# A helical minibinder against tubulin-specific chaperone A

The starting design was a 79-residue minibinder that met its target, tubulin-specific chaperone A from Araneus ventricosus, through its first helix. All structures and outcomes here come from a structural model, so they are plausible predictions that have not been verified.

Target sequence: MTSETEITTLNRKRGNIKSQITKLANAVMDKAEHSIPKLQAQLDVVSKLQEKFELLKNDYYKITNQTEFAEVESSLDSVEDDLLN

Starting binder sequence: LLRSLEARLEIQMIQEKLKESGINGSIKERLSDVKEAFKKIKDLKKEVKEMNGESSEELEKEIDKLEKEVEKIEKKILN

Folding the sequences together gives this model.
């Protein structure tokens, strides 16, 4: 399997994670009534997304070699920006 | 964004737990919730300082406001 195909797969996973983050952000910004079970469920989603990001980051590093480093760094920078904001 | 969402959710969770405790809690339960709230606020301050950008400033202000609210609740319980 070439590194190009593997990077494409990881980029799709990145897009999926970003989509889930956006969906969560919209739900959190909604000023509707809050409850402890609802807030806990949303925190559980945050924890799952953080875990998926760590796994994705590791997957990117597993396919890294010297010739592909620039593409991997660009992809990781995009995900880290979402996490650090 | 994910770290700032986590912080916002934890602030809301602290607020809801203290609200529920004030309705149904014994003095011991309310003090325990206050102590836990201060511990979480301390952790939140550390997390937010590691963030960069305008969202970290807004969160710091919200955490300071929450801390003052919890101090007010603590004083009411101890009186």
């Amino acid at each position: 399997m070439t590194s190009e195909t593997e990077i494409t797969t990881l980029n799709r996973k990145r897009g999926n994670i970003k989509s889930q983050i956006t969906k969560l952000a919209n739900a959190v910004m909604d000023k509707a009534e809050h409850s402890i079970p609802k807030l806990q469920a949303q925190l559980d989603v945050v924890s799952k997304l953080q875990e998926k990001f760590e796994l994705l980051k590791n997957d990117y590093y597993k396919i890294t070699n010297q010739t592909e480093f620039a593409e991997v760094e660009s992809s990781l920078d995009s995900v880290e920006d979402d996490l650090l904001n | 964004l994910l770290r700032s969402l986590e912080a916002r959710l934890e602030i809301q969770m602290i607020q809801e737990k203290l609200k529920e405790s004030g309705i149904n809690g014994s003095i011991k339960e309310r003090l325990s919730d206050v102590k836990e709230a201060f511990k979480k606020i301390k952790d939140l301050k550390k997390e937010v300082k590691e963030m960069n950008g305008e969202s970290s400033e807004e969160l710091e202000k919200e955490i300071d406001k929450l801390e003052k609210e919890v101090e007010k609740i603590e004083k009411k319980i101890l009186n």

Helix 1 of the binder lay along a largely hydrophobic, helical surface. At its tip, L1, L2 and R3 made backbone hydrogen bonds to the end of the target chain, at D82, L83 and N85. The binder's L2, L5, L9 and M13 formed a nonpolar stripe, E6 and Q12 hydrogen-bonded to target Q50 and H34, and K17 and E20 rested on target I36. Each mutant was built from the current lead, initially this design, and compared with it. Mutations always refer to the binder.

## The opening turns of helix 1

L5->W + K17->L had much lower predicted affinity. L5 had nestled against target L24, A25 and V28, while K17 had touched target I36. The mutant had no reliable placement, so its contacts are unknown, but tryptophan may have been too bulky for the leucine's site.

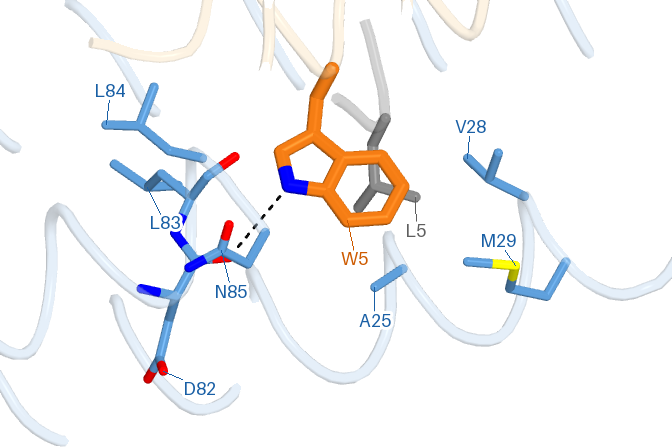
L5->W near target A25, V28 and M29, with the old side chain gray, the new one orange and target residues blue. Only one of the repeated predictions is pictured each time, with dashes for its possible hydrogen bonds; the text follows the consensus of the predictions, so the two can differ.

With R3->P + N52->I, predicted affinity fell sharply and no clear binding mode emerged. R3 had leaned on target L84 and made a backbone hydrogen bond to target L83, whereas loop residue N52 had no lasting contact. Proline lacks a backbone NH and could have disrupted that pairing.

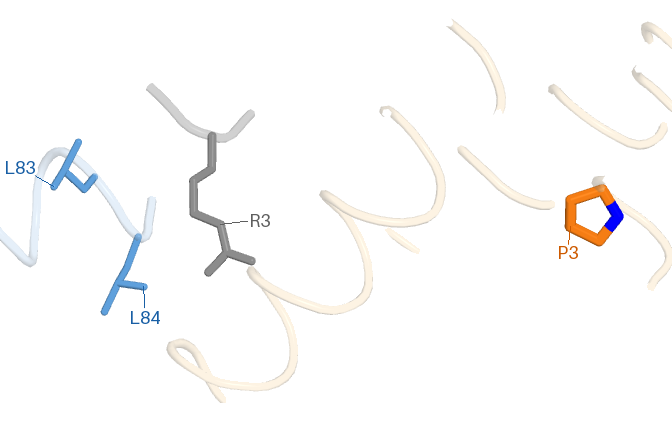
R3->P overlaid on the lead's pose, beside target L83 and L84.

L1->I + L5->F gave far lower predicted affinity. L1 had lain against target I21, and L5 against target L24, A25 and V28. The model could not position the mutant with confidence. Branching near the backbone at position 1 or a rigid ring at position 5 may have spoiled the fit.

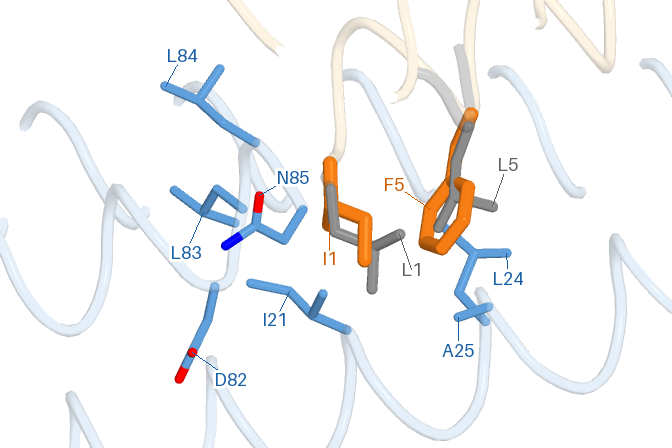
L1->I + L5->F near target I21, L24 and A25.

Predicted affinity was also much lower for L5->I + I73->S, whose placement was uncertain. Isoleucine matches leucine in size but branches earlier, which may not suit the patch around target A25. I73 in helix 3 had no steady target contact, though a serine there could have weakened the binder's own fold.

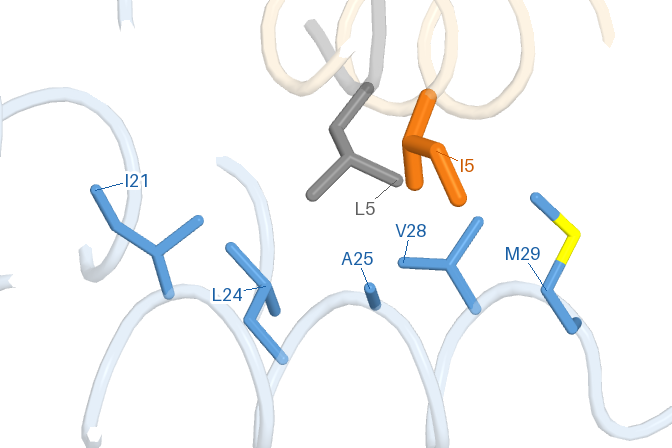
L5->I overlaid on the lead's pose, near target L24, A25 and V28.

R3->M + G53->N had higher predicted affinity and became the current lead. M3 kept the backbone bond to target L83 and lay against both L83 and L84, where arginine had covered only L84. In a binder loop, N53 added a hydrogen bond to the backbone of target L84, where glycine had made no steady contact. An uncharged, flexible side chain plausibly suits those leucines, but either mutation could explain the gain.

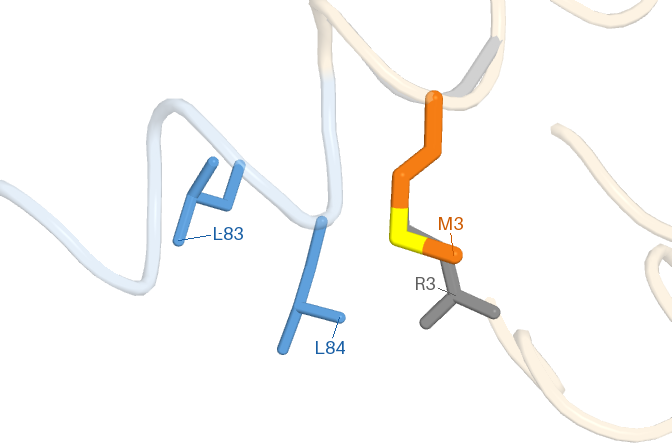
R3->M beside target L83 and L84.

## The nonpolar stripe and its flanks

L9->I + E16->R lowered predicted affinity, and the binder shifted on the target. I9 kept target L43 but exchanged V28 and Q42 for L39 and Q40. R16 held only target I36, where glutamate had also touched H34 and L39. Despite some new contacts at the tip, binder L1 left target I21 and binder L2 lost target L49 and Q50, which may account for the decline.

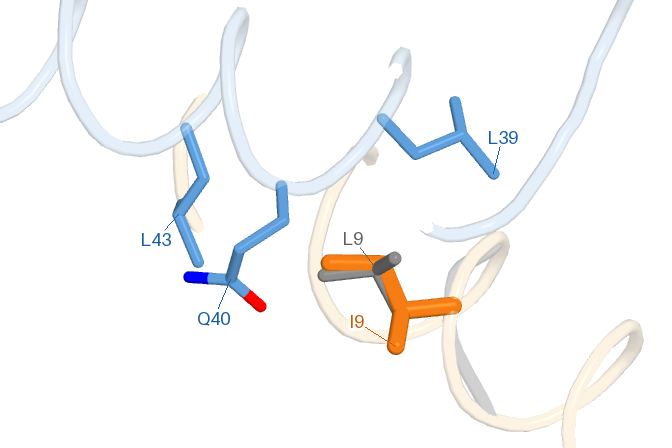
L9->I near target L39, Q40 and L43, with the old binder overlaid on the new pose.

For L2->M + N53->H, predicted affinity dropped steeply. L2 had been surrounded by target I21, V46, L49, Q50 and L83, and N53 had bonded to the backbone of target L84. No dependable pose remained. Methionine may have filled the leucine's site poorly, or histidine may have missed the hydrogen bond.

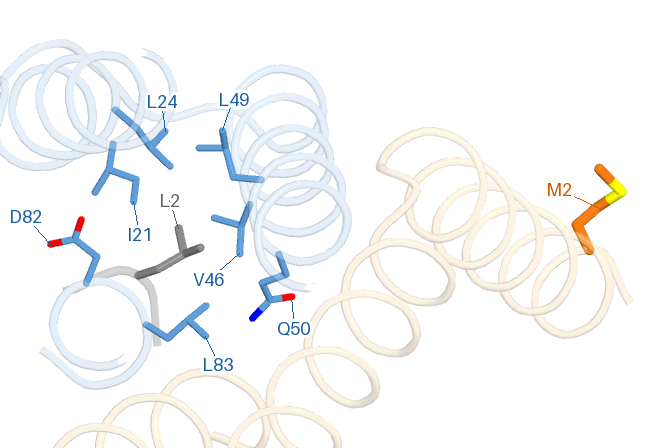
L2->M overlaid on the lead's pose, among target I21, V46, L49 and L83.

L2->K + S26->N left predicted affinity far lower, with no settled placement. S26 was a loop residue without a steady target contact. The likelier cause was the lysine, since burying a charge in the mostly nonpolar site of L2 would be costly.

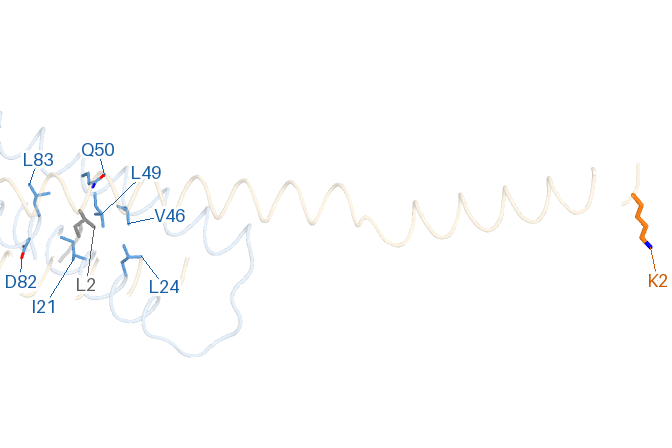
L2->K overlaid on the lead's pose, among target I21, V46, L49 and L83.

Much lower predicted affinity followed L9->E + E20->L. L9 had sat against target V28, Q42 and L43, and E20 against target I36. The mutant's contacts could not be established, but a carboxylate in the middle of the stripe probably cost more than a leucine at the edge could repay.

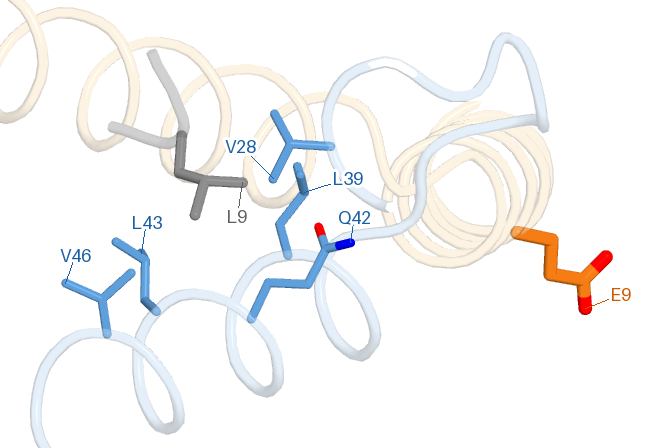
L9->E overlaid on the lead's pose, near target V28, Q42 and L43.

L5->M + K17->F cut predicted affinity heavily and gave no trustworthy pose. Both new residues were hydrophobic, as were the surfaces the old ones had touched: target L24, A25 and V28 for L5, and target I36 for K17. Position 5 may need leucine's particular shape, although each substitution there came with a second mutation.

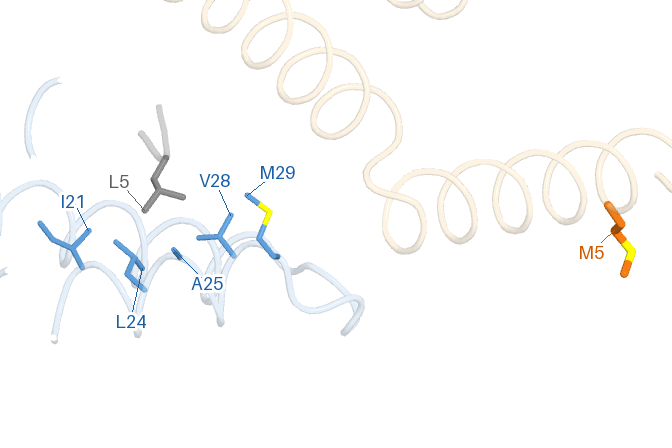
L5->M overlaid on the lead's pose, near target L24, A25 and V28.

## The helix tip and the central patch

Predicted affinity was far lower with L1->R + R8->N, and the binding mode was unresolved. L1 had touched target I21 and N85 and made backbone bonds to D82 and N85, while R8 had only grazed target M29. A long, charged side chain may have unsettled the tip, and asparagine is a poorer helix former than arginine.

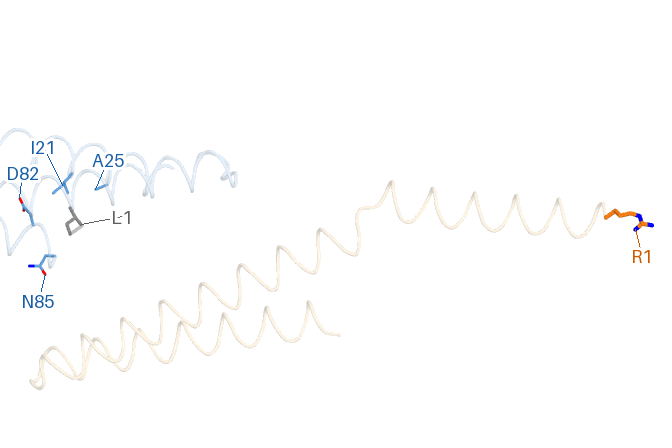
L1->R overlaid on the lead's pose, near target I21, D82 and N85.

L1->S + L9->I raised predicted affinity, and this mutant became the current lead. S1 gave up target I21 and the backbone bond to D82, kept its hold on N85, and added hydrogen bonds to the backbone of target L84 and N85. A small hydroxyl group seems well suited to that stretch of backbone. I9 retained target V28, Q42 and L43 and gained L39, while binder E20 lost target I36. L9->I had earlier accompanied a decline, so its own contribution remained unclear.

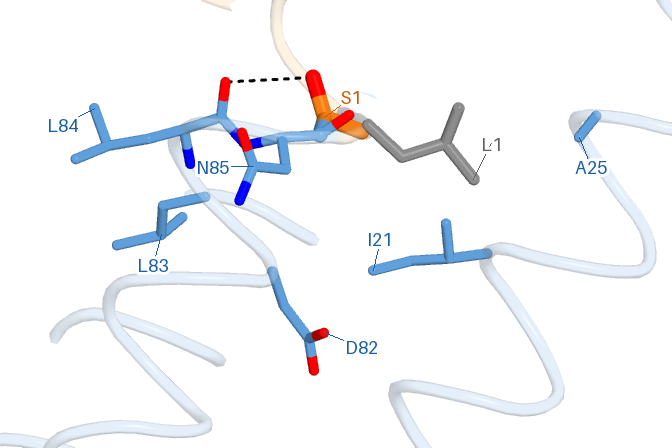
L1->S near target D82, L84 and N85.

I9->Y + E10->W had much lower predicted affinity and could not be placed reliably. I9 had fitted among target V28, L39, Q42 and L43, and E10 had just brushed L43. Adjacent large rings may have crowded this patch and held the helix away.

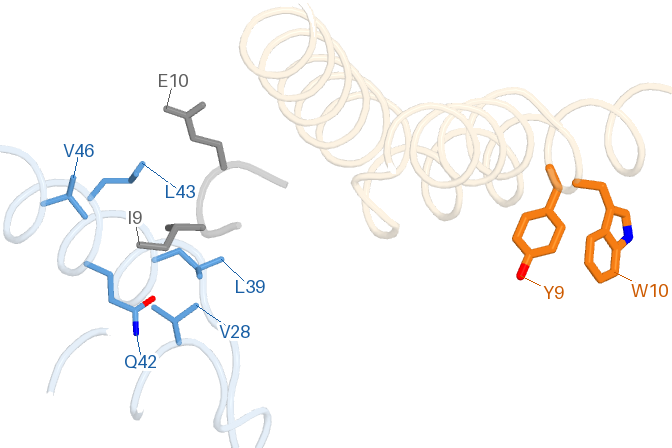
I9->Y + E10->W overlaid on the lead's pose, near target V28, L39, Q42 and L43.

## The two ends of helix 1

With S1->E + E16->Y, predicted affinity was far lower. E1 touched target I21 and made backbone bonds to D81, D82 and N85, but it lost the serine's side-chain hydrogen bonds and brought a negative charge close to target D82. Y16 kept target H34 but not L39, and binder K17 lost target I36. Charge repulsion and thinner packing could both have contributed.

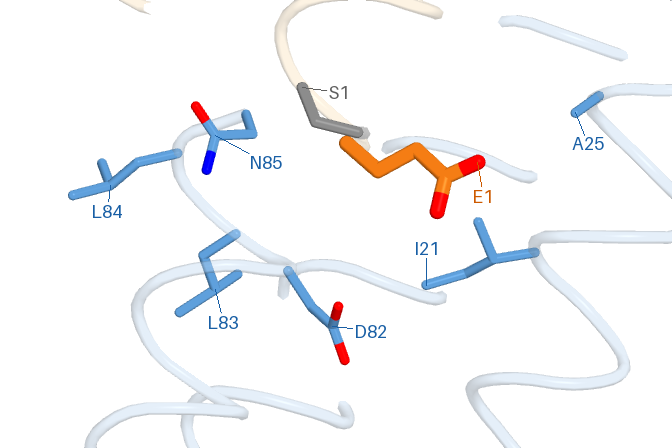
S1->E near target I21, D82 and N85.

E16->R + S55->K left predicted affinity about the same, and the lead was retained. R16 traded packing against target H34 and L39 for E33 and I36, forming a salt bridge with E33 and a hydrogen bond to the H34 backbone. K55 in helix 3 grazed target N85, where serine had made no steady contact. Binder K19, E20 and N53 also gained contacts, with target E33, I36 and N85 respectively. The contacts do not explain the lack of gain, though exposed salt bridges often add little.

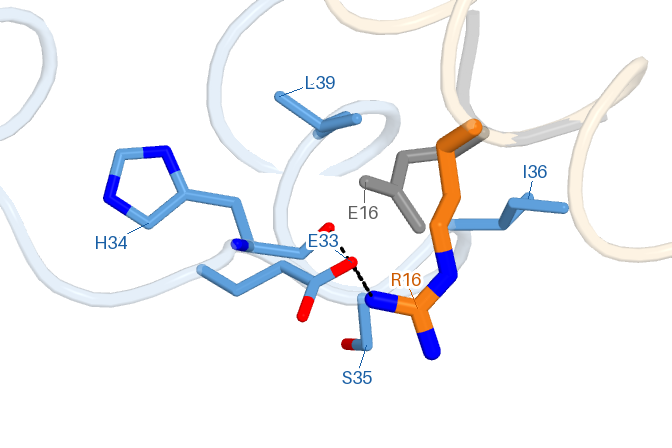
E16->R near target E33, H34 and I36.

## The stripe and its polar neighbors

I9->V + N53->R brought a large fall in predicted affinity and an uncertain pose. Valine is a carbon smaller than isoleucine and may have underfilled the space between target V28, L39 and L43. Arginine is much longer than asparagine and may have overshot the backbone of target L84.

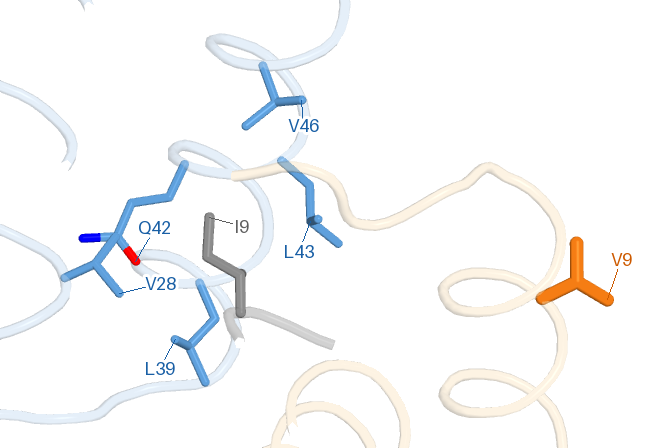
I9->V overlaid on the lead's pose, near target V28, L39 and L43.

Predicted affinity was much lower for L5->I + Q12->R, which lacked a convincing placement. Q12 had hydrogen-bonded to target H34 and lain against H34 and L39, an arrangement arginine might not reproduce. L5->I had now featured in steep losses with different partners, suggesting that isoleucine fitted poorly against target L24, A25 and V28.

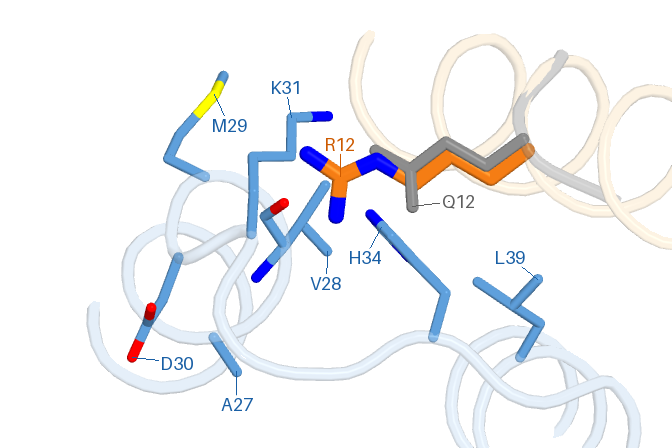
Q12->R overlaid on the lead's pose, near target K31, H34 and L39.

S1->F + L2->F sharply reduced predicted affinity, leaving no credible pose. Phenylalanine cannot make the serine's side-chain hydrogen bonds to the backbone of target L84 and N85. At position 2, the ring may have been too large for the site that leucine occupied against target V46, L49, Q50 and F53.

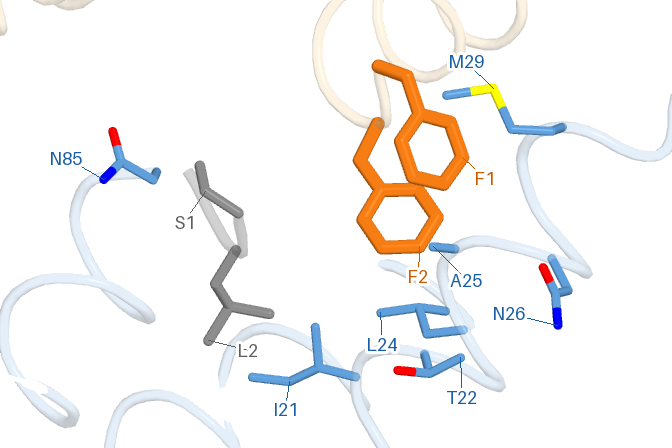
S1->F + L2->F overlaid on the lead's pose, near target I21, L24, A25 and N85.

For I9->Y + K17->N, predicted affinity was far lower and the placement was again unreliable. Asparagine lacks the long hydrocarbon stem that probably let K17 rest on target I36. Tyrosine at position 9 had also accompanied a large loss before, consistent with too little room between target V28 and L43.

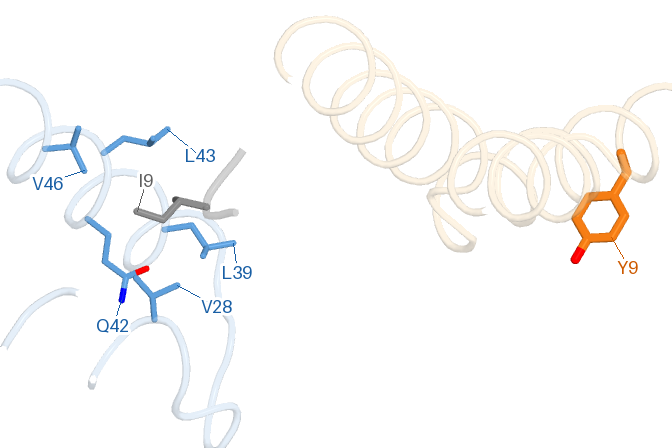
I9->Y overlaid on the lead's pose, near target V28, L39 and L43.

## The final design and its interface

The best design carried L1->S + R3->M + L9->I + G53->N. Its predicted affinity was much higher than that of the starting design, and its interface was modelled with confidence.

Final binder sequence: SLMSLEARIEIQMIQEKLKESGINGSIKERLSDVKEAFKKIKDLKKEVKEMNNESSEELEKEIDKLEKEVEKIEKKILN

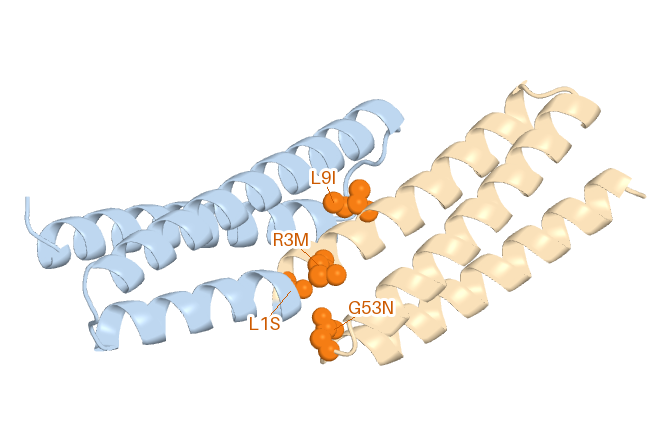
The final complex, with the target pale blue, the binder pale orange and side chains that differ from the start as orange spheres.

The predictions favored a stripe of medium-sized aliphatic side chains on the binder: leucine at position 2 against target V46, L49 and F53, leucine at 5 against target L24, A25 and V28, and isoleucine or leucine at 9 against target V28 and L43. Binder M13 continued the stripe over target I36 and L39 but was never varied.

At the end of the target chain, the favored combination was a small hydrogen-bonding serine at binder position 1, methionine at 3 against target L83 and L84, and asparagine at 53 reaching the L84 backbone. Toward target H34 and I36, the best design kept Q12 and K17, while position 16 appeared to accept glutamate or arginine.

The predictions disfavored aromatic or charged residues in the stripe, even conservative replacements of L2 or L5, and valine at 9. They also went against proline at 3, larger residues at 53, and an acidic residue at 1 beside target D82. Since all mutations were made in pairs, these preferences for individual positions remain inferences.